The site on this target poses a mixed chemical problem. Much of it is positively charged: Arg16 and Arg17 on a helix, Arg41 and Arg58 on strands, Arg85 in a loop and Lys81 on another helix. Between these charges lie greasy and aromatic patches, including the target's Phe12, Ile43, Val60, Tyr74 and Tyr82. A binder has to cover the patches without bringing more positive charge to the arginines, and has to satisfy polar groups that it shuts away from water.

The target is a DUF4258 domain-containing protein from Pseudomonadota, and the sequence shown may be one domain of it.

Target sequence: MTPFRMTDHARFEAARRGITLERIASTIEAPESVVAGAGGRSIYQKRIVFAAKTYLVRVVVESGHEPPVVVTVYRTSKMEKYLQRGDGEHEGGL

The binder is a small helical protein of 92 residues.

Starting binder sequence: RVRLTDAERREFLRALRRMGRRRGRPADPEDLRIAIRLARRASRGHPLLRAELERVVAEGNSDAIRLAAASAFINYADEHDVSGREVDAIFQ

Structure prediction before any mutation:
């Protein structure tokens, strides 16, 4: 079991969105990238397959805690918003 | 794309405003359910909806309310021209 805590909101969102604790742990332990939110939050990202479709899992972690605290989590099929450099509107045209 | 009716938009905005105005109180579970349900149905190109979501994220009176608005904003962003950097900025 990966050492992290989840807020009540994060637990609710994970259950509602069908994202298991194992997948959250995997994203925190082996992210493909980590981006900064404003303030003291970090967003861990990993592509994970759900029912034969790939999603980007984004786990929002409040930094500065041991264990880290997951404040929310979701998945998105709009991976281009988060993984490409975003040099303009090229992704919007696909 | 799913668009909210005017009645649904008003219901959504009322729920967000109630959650934002409840100083020191936990979020009403029904308002939270309304906000999440309607965020999944939010339509493209409604600037007032985006602005209200951003306001509640910044000004909501509890973490529960702010995170509910963030959840709604995330769903809105999947359906609209919102960059990943703009989404990341709501996690303050």
């Amino acid at each position: 079991m990966t050492p992290f805590r989840m807020t009540d909101h994060a637990r609710f969102e994970a259950a509602r969105r069908g994202i298991t604790l194992e997948r959250i742990a995997s994203t925190i332990e082996a992210p493909e990238s980590v981006v900064a939110g404003a303030g003291g939050r970090s967003i861990y990202q990993k592509r994970i397959v759900f029912a034969a479709k790939t999603y980007l899992v984004r786990v929002v972690v409040e930094s500065g805690h041991e264990p880290p605290v997951v404040v929310t989590v979701y998945r998105t099929s709009k991976m281009e918003k988060y993984l490409q450099r975003g040099d303009g509107e090229h992704e919007g045209g696909l | 794309r799913v668009r909210l009716t005017d009645a649904e938009r008003r219901e959504f905005l009322r729920a967000l405003r109630r959650m934002g105005r409840r100083r020191g109180r936990p979020a009403d579970p029904e308002d939270l359910r309304i906000a999440i349900r309607l965020a999944r149905r939010a339509s493209r190109g409604h600037p007032l909806l985006r602005a209200e979501l951003e306001r509640v994220v910044a000004e909501g009176n509890s973490d529960a309310i702010r995170l509910a608005a963030a959840s709604a904003f995330i769903n809105y962003a999947d359906e609209h021209d919102v960059s990943g950097r703009e989404v990341d900025a709501i996690f303050q």

Every structure and every binding effect described here comes from computation; none was measured at the bench.

In the starting model, the binder's fourth helix runs along the middle of the site. Its Leu67 packs on the target's His9, its Ser71 hydrogen-bonds to Glu13, Arg16 and Arg17, and its Ile74 packs on Tyr74. The following loop and fifth helix reach Lys81, Tyr82, Ile43 and Arg58. This design is the first template; each variant below changes one residue of the template current at that point.

## Leu67 to phenylalanine

The first replacement is L67F, on the binder's fourth helix. The template's Leu67 packs on the target's His9. In the event of L67F, affinity for the target will probably decrease, so the template stays. In the model, Phe67 still packs on His9 and adds Val71, while the backbone of the binder's Gln92 gains a hydrogen bond to Arg41. More contacts do not bring a better prediction here; the larger ring may simply be too bulky for the space.

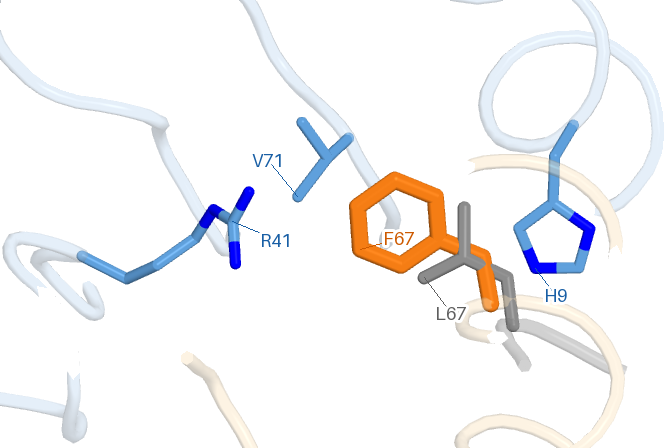
L67F in close-up, with the old leucine gray, the new phenylalanine orange, and the target's His9, Arg41 and Val71 blue. Throughout, dashed lines are the polar contacts of just the one model drawn; the discussion ignores those that don't recur across predictions.

## Ala77 to proline

The next replacement is A77P, near the end of the fourth helix. Ala77 hydrogen-bonds through its backbone to the target's Lys81. Once A77P is introduced, the predicted interaction between this binder and the target weakens greatly, and the template is kept. The model no longer places the binder reliably, so no new contacts can be read. A likely reason is that proline has no backbone N–H and fits poorly within a helix.

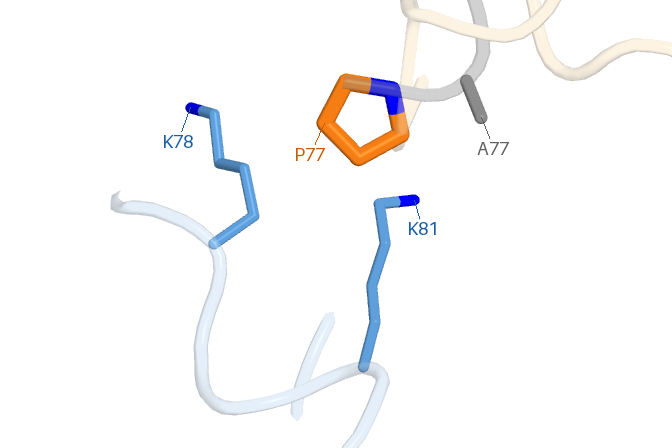
A77P laid onto the earlier design's pose, with the target's Lys78 and Lys81.

## Asp78 to glutamate

One residue further along the same helix comes D78E. Asp78 hydrogen-bonds to the target's Thr76 and packs on Lys78. Logged D78E. Predicted affinity for the target: improved. This variant becomes the template. Glu78 keeps the bond to Thr76, adds one to Ser77, and now packs on Thr76. The backbone bond between the binder's Phe91 and the target's Ala38 disappears. The charge is unchanged, so the gain plausibly comes from the longer side chain's reach.

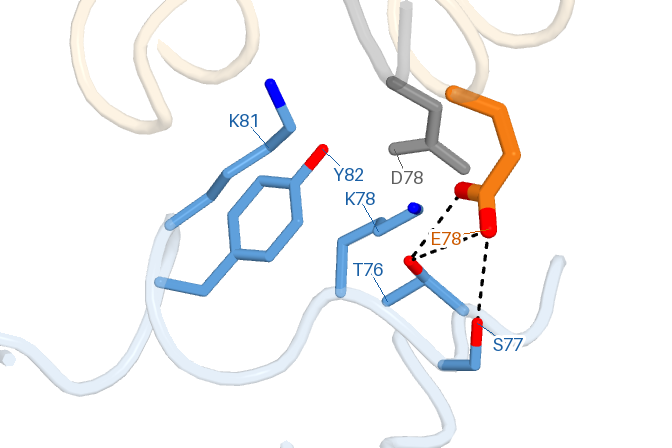
D78E in close-up, with the target's Thr76, Ser77, Lys78, Lys81 and Tyr82.

## Arg66 to tyrosine

R66Y falls at the start of the fourth helix, where the template's Arg66 has no steady contact with the target. The binding call for R66Y against the target is a large predicted gain, and the variant becomes the template. Tyr66 packs on the target's Arg41. The whole pose also shifts: the backbone of the binder's Gly20 now bonds to Arg41, and Arg23 reaches the backbone of Gly39, though it also sits near the like-charged Arg41. Ser71 loses its bond to Arg17, and Glu78 its bond to Ser77. An uncharged aromatic ring can lie against an arginine, which may explain part of the gain; the shifted pose may explain the rest.

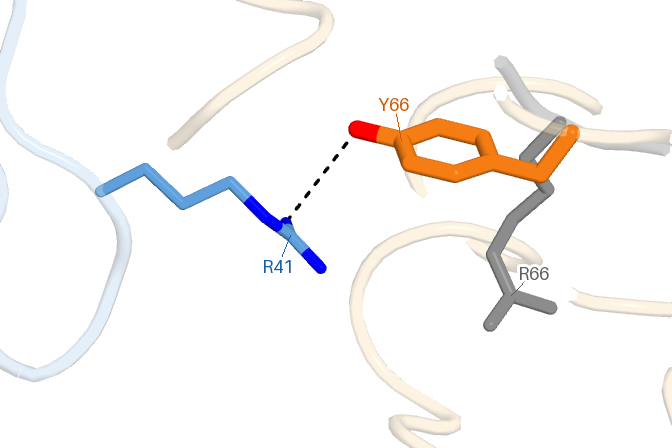
R66Y in close-up, with the target's Arg41.

## Glu78 to glutamine

E78Q returns to position 78, where Glu78 now hydrogen-bonds to the target's Thr76 and packs on it. The binder is altered by E78Q. Its predicted grip on the target is thereby kept about as it was, and the template stands. Gln78 bonds instead to Arg17 and to the backbone of Arg75, in a shifted pose. Elsewhere, Arg23 gains contacts, while Leu48, Leu67 and Asn75 each lose one. Glutamine is nearly the same size as glutamate and still polar, so the negative charge itself may matter little here.

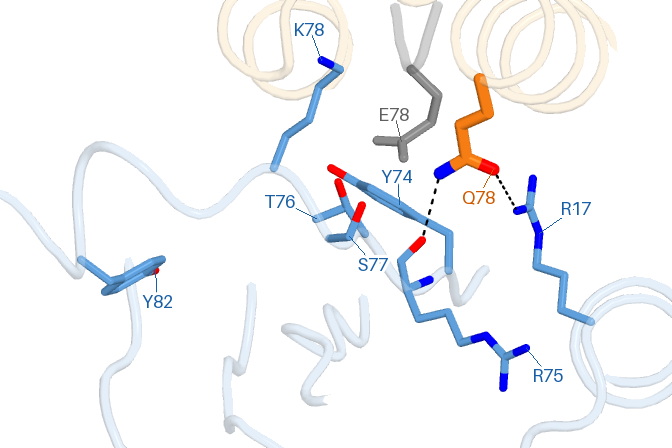
E78Q in close-up, with the target's Arg17, Tyr74, Arg75, Thr76, Ser77, Lys78 and Tyr82.

## Leu49 to phenylalanine

L49F is on the binder's third helix, where Leu49 packs on the target's Arg16. In the event of L49F, affinity for the target will probably stay put, and the template remains. Phe49 keeps Arg16 and adds Phe12, but the neighboring Leu48 lets go of Arg16. The two changes may roughly cancel, one nonpolar contact being traded for another.

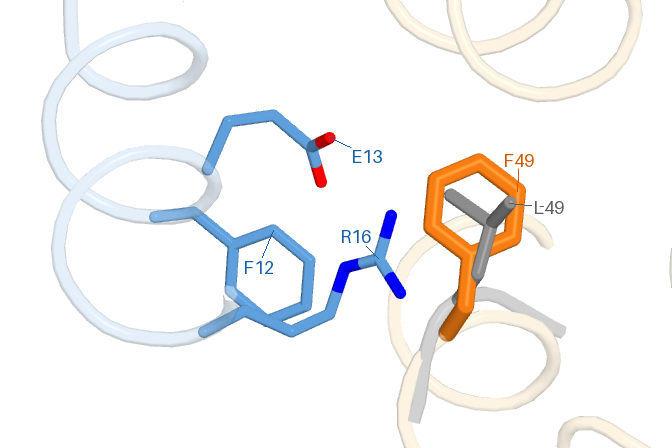
L49F in close-up, with the target's Phe12, Glu13 and Arg16.

## Ala68 to aspartate

A68D places an acid on the fourth helix, where Ala68 makes only slight contact with the target's His9. Once A68D is introduced, the predicted interaction between this binder and the target persists essentially unaltered; the template is retained. Asp68 hydrogen-bonds to His9, and Glu78 gains a bond to the backbone of Ser77. Against that, Leu67 no longer packs on Val71, and Asn75 loses its bond to Arg16. The new polar contacts may only make up for those lost.

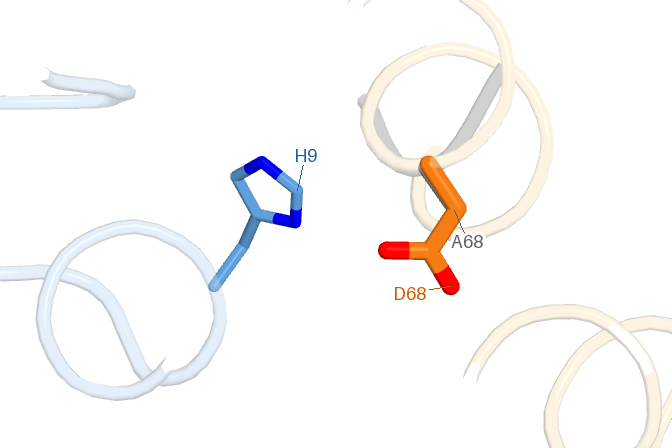
A68D in close-up, with the target's His9.

## Ser71 to asparagine

S71N is in the middle of the fourth helix, where the template's Ser71 hydrogen-bonds to the target's His9. Logged S71N. Predicted affinity for the target: worsened. The template does not change. Asn71 bonds to Glu13 and Arg17 instead. Around it, Leu48 and Leu49 lose their packing on Arg16, and the backbone of Leu67 loses its bond to His9. The bulkier side chain may disturb its neighbors more than its own new bonds repay.

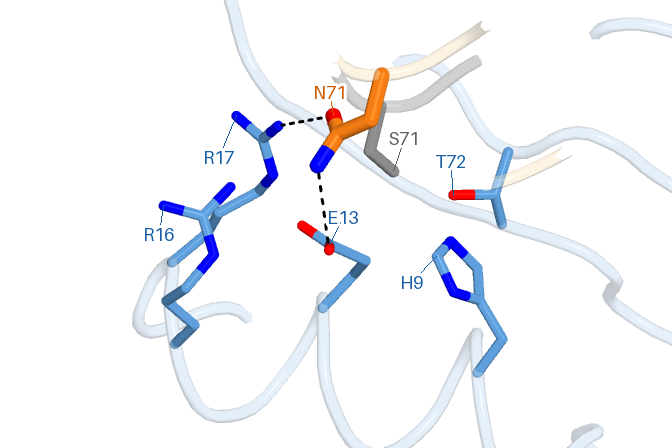
S71N in close-up, with the target's His9, Glu13, Arg16, Arg17 and Thr72.

## Glu78 to tryptophan

E78W is another test of position 78, where Glu78 bonds to the target's Thr76 and packs on it. The binding call for E78W against the target is a large predicted loss, so the template carries on. The model gives no dependable placement for this variant, and its contacts cannot be interpreted. Tryptophan is far bulkier than glutamate and lacks its acid group; size is the likelier problem, since the uncharged glutamine was tolerated.

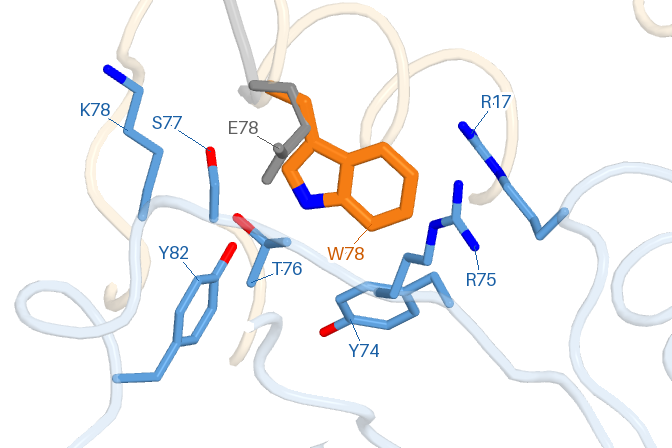
E78W in close-up, with the target's Arg17, Tyr74, Arg75, Thr76, Ser77, Lys78 and Tyr82.

## Glu52 to valine

E52V is on the third helix, where Glu52 packs on the target's Phe12. The binder is altered by E52V. Its predicted grip on the target is thereby kept much as it was, and the template stays. Val52 still packs on Phe12, while Leu48 loses its packing on Arg16 and Asn75 its bond to Arg16. What Phe12 receives from this position is nonpolar contact, which valine can also supply.

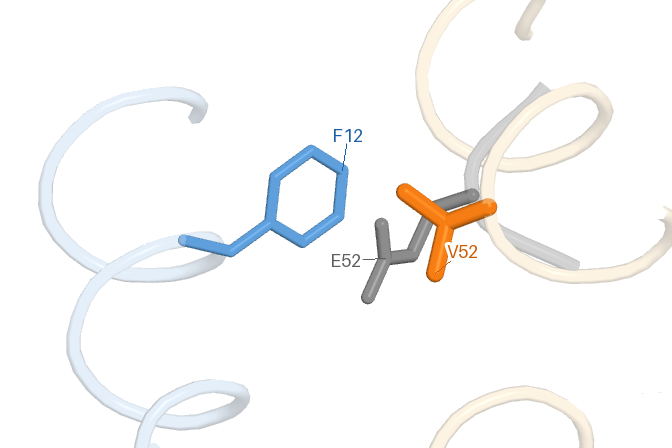
E52V in close-up, with the target's Phe12.

## Arg23 to histidine

R23H is in a loop after the first helix. Arg23 is busy: it hydrogen-bonds to the backbone of the target's Gly39 and Gly40, packs on Gly40 and Glu62, and forms a salt bridge with Glu62, all while sitting near the like-charged Arg41. In the event of R23H, affinity for the target will probably hold steady, and the template is unchanged. His23 keeps only a slight contact with Gly39. Perhaps the arginine's attractions were already offset by its closeness to Arg41.

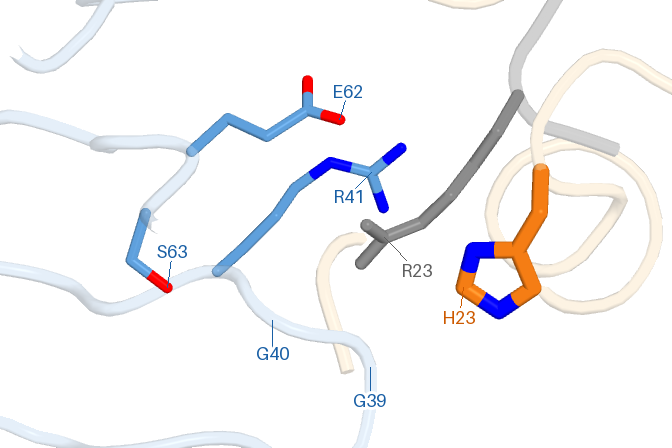
R23H in close-up, with the target's Gly39, Gly40, Arg41, Glu62 and Ser63.

## Gly20 to tryptophan

G20W is on the first helix, where the backbone of Gly20 hydrogen-bonds to the target's Arg41. Once G20W is introduced, the predicted interaction between this binder and the target weakens, and the template is kept. Trp20 retains the backbone bond and packs on Arg41 and Val71. However, Arg23 loses its bond to the backbone of Gly39 and moves away from Arg41, and Asn75 loses its bond to Arg16. Such a large side chain in place of none may crowd the site.

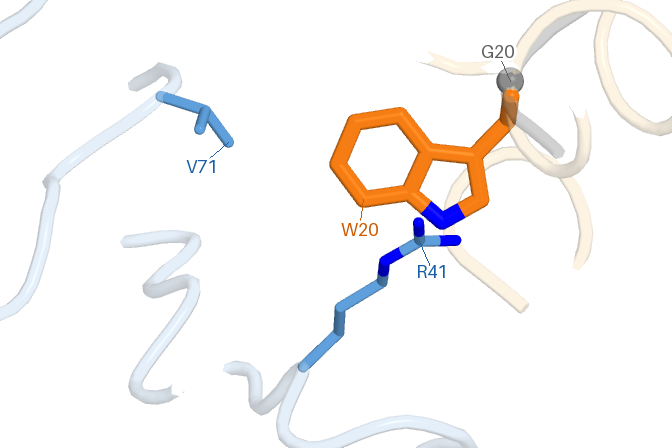
G20W in close-up, with the target's Arg41 and Val71.

## Arg23 to valine

R23V tests the same loop position with a nonpolar side chain. The template's Arg23 has the contacts already described with Gly39, Gly40 and Glu62, and the same nearness to Arg41. Logged R23V. Predicted affinity for the target: maintained. The template stands. Val23 only grazes Arg41. As with histidine, losing the salt bridge costs little in the prediction, which fits the idea that this arginine's good and bad contacts nearly balance.

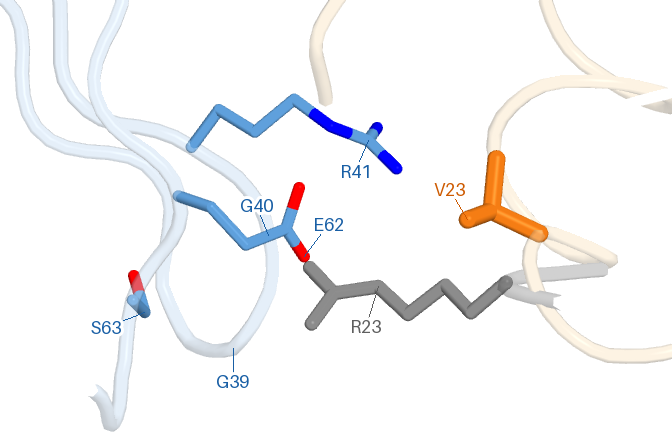
R23V in close-up, with the target's Gly39, Gly40, Arg41, Glu62 and Ser63.

## Asp88 to asparagine

D88N is on the fifth helix, where Asp88 packs on the target's Ile43 and forms salt bridges with Arg58 and Arg85. The binding call for D88N against the target is no predicted change, and the template remains. Asn88 still packs on Ile43 and hydrogen-bonds to Arg58, but has no recorded contact with Arg85. The surviving packing and polar bond may be enough to make up for the lost charge.

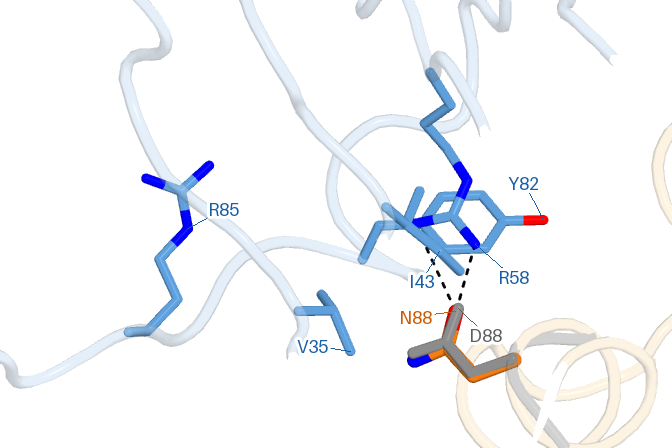
D88N in close-up, with the target's Val35, Ile43, Arg58, Tyr82 and Arg85.

## Leu67 to alanine

L67A trims the residue that phenylalanine enlarged earlier. In the present template, Leu67 packs on the target's His9 and Val71, and its backbone bonds to His9. The binder is altered by L67A. Its predicted grip on the target is thereby left about the same, and the template is retained. Ala67 keeps both contacts with His9 but loses Val71. Glu52 now bonds to and packs on His9, and Ser71 packs on Glu13, while Arg23 loses its bond to the backbone of Gly39. The neighbors' new contacts may compensate for the smaller side chain.

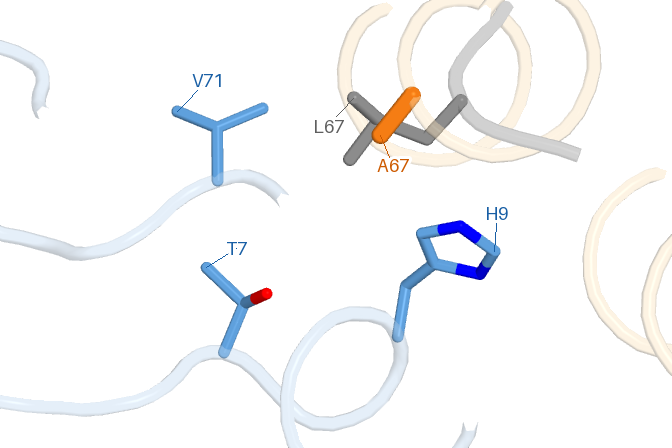
L67A in close-up, with the target's Thr7, His9 and Val71.

## His80 to glutamate

H80E is in the loop after the fourth helix, where the backbone of His80 hydrogen-bonds to the target's Lys81. In the event of H80E, affinity for the target will probably stay level, and the template does not change. Glu80 makes the same backbone bond. Nearby, Glu78 gains a bond to the backbone of Ser77 and packs on Lys78. Because the contact at position 80 comes from the backbone, the identity of the side chain may matter little.

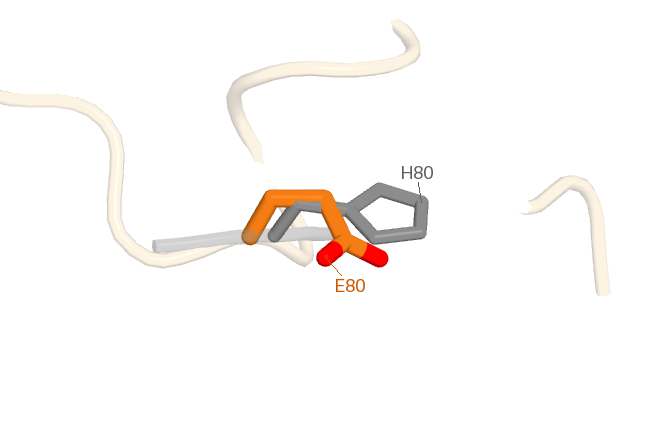
H80E in close-up, with no target residue close enough to be drawn.

## Leu48 to arginine

L48R is on the third helix, where Leu48 packs on the target's Arg16. Once L48R is introduced, the predicted interaction between this binder and the target persists with little change; the template is kept. Arg48 also packs on Arg16. Two positive charges would normally repel, so the contacts alone do not explain why the swap is tolerated. Arginine's long, flexible chain may let its charge point away.

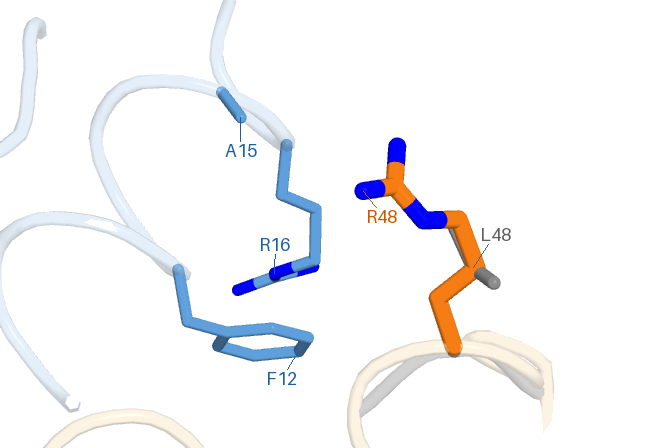
L48R in close-up, with the target's Phe12, Ala15 and Arg16.

## Val87 to glutamate

V87E is on the fifth helix, where Val87 packs on the target's Tyr82. Logged V87E. Predicted affinity for the target: worsened. The template stays. On paper Glu87 looks busier: it hydrogen-bonds to Tyr74 and Tyr82, forms a salt bridge with Lys81, and still packs on Tyr82. The backbone of His80, however, loses its bond to Lys81. Placing a charge against an aromatic surface may cost more than these contacts return.

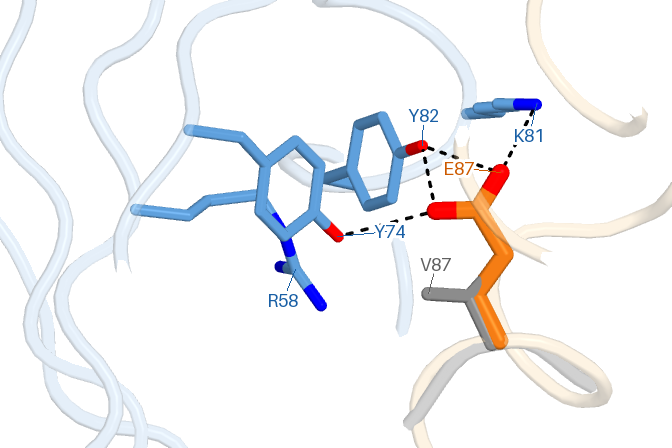
V87E in close-up, with the target's Arg58, Tyr74, Lys81 and Tyr82.

## Tyr66 to aspartate

Y66D revisits the start of the fourth helix, where Tyr66 packs on the target's Arg41. The binding call for Y66D against the target is a large predicted loss, and the template stands. Asp66 forms a salt bridge with Arg41, yet the backbone of Gly20 loses its bond to that same arginine. Opposite charge alone evidently does not replace the tyrosine in the prediction; the broad aromatic surface is probably what matters.

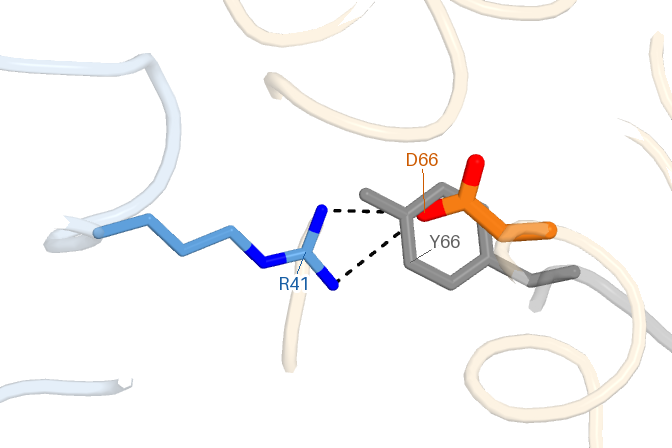
Y66D in close-up, with the target's Arg41.

## What this target wants from a binder

The best design overall is the starting binder carrying D78E and R66Y. It is predicted to bind far better than the start.

Final binder sequence: RVRLTDAERREFLRALRRMGRRRGRPADPEDLRIAIRLARRASRGHPLLRAELERVVAEGNSDAIYLAAASAFINYAEEHDVSGREVDAIFQ

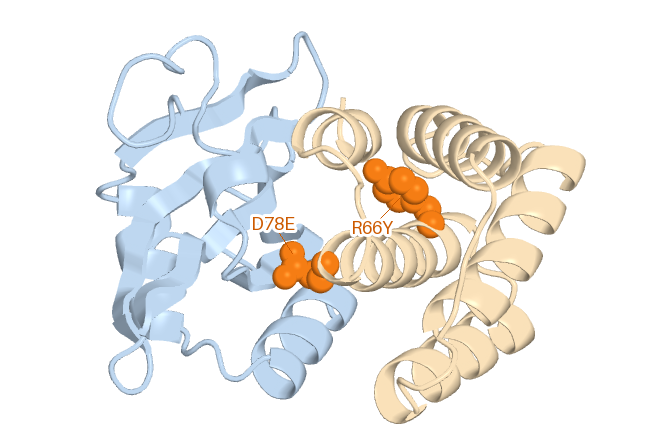
The whole final complex, with the target pale blue, the binder pale orange, and the side chains that differ from the start shown as orange spheres.

The predictions favor an aromatic side chain at binder position 66, lying against the target's Arg41. Both arginine and aspartate score worse there, so neither matching nor opposing that charge is enough. At position 78 they favor a polar side chain of glutamate's length near Thr76: aspartate is predicted weaker, glutamine about equal, and tryptophan much worse.

The middle of the fourth helix rewards restraint. Serine is preferred to asparagine at 71, and position 67 accepts leucine or alanine but not, at least in the starting design, phenylalanine. Position 77 should keep a residue that suits a helix and leaves its backbone free to bond to Lys81, which rules out proline. Glycine at 20 is favored over tryptophan beside Arg41, and at 87 a small nonpolar residue suits Tyr82 better than an acid.

Positions 23, 48, 49, 52, 68, 80 and 88 tolerated the replacements tried, so they offer room to adjust other properties, though only one or two alternatives were tested at each. Ile74, Asn75, Val82 and Phe91 also touch the target in the final model but were never varied, so their importance remains open.

The broader lesson is to avoid counting contacts. Several variants gained bonds or packing and were still predicted to bind worse, often as neighboring contacts were lost. On this target, the predictions favor side chains that fit their space and leave the surrounding interface intact.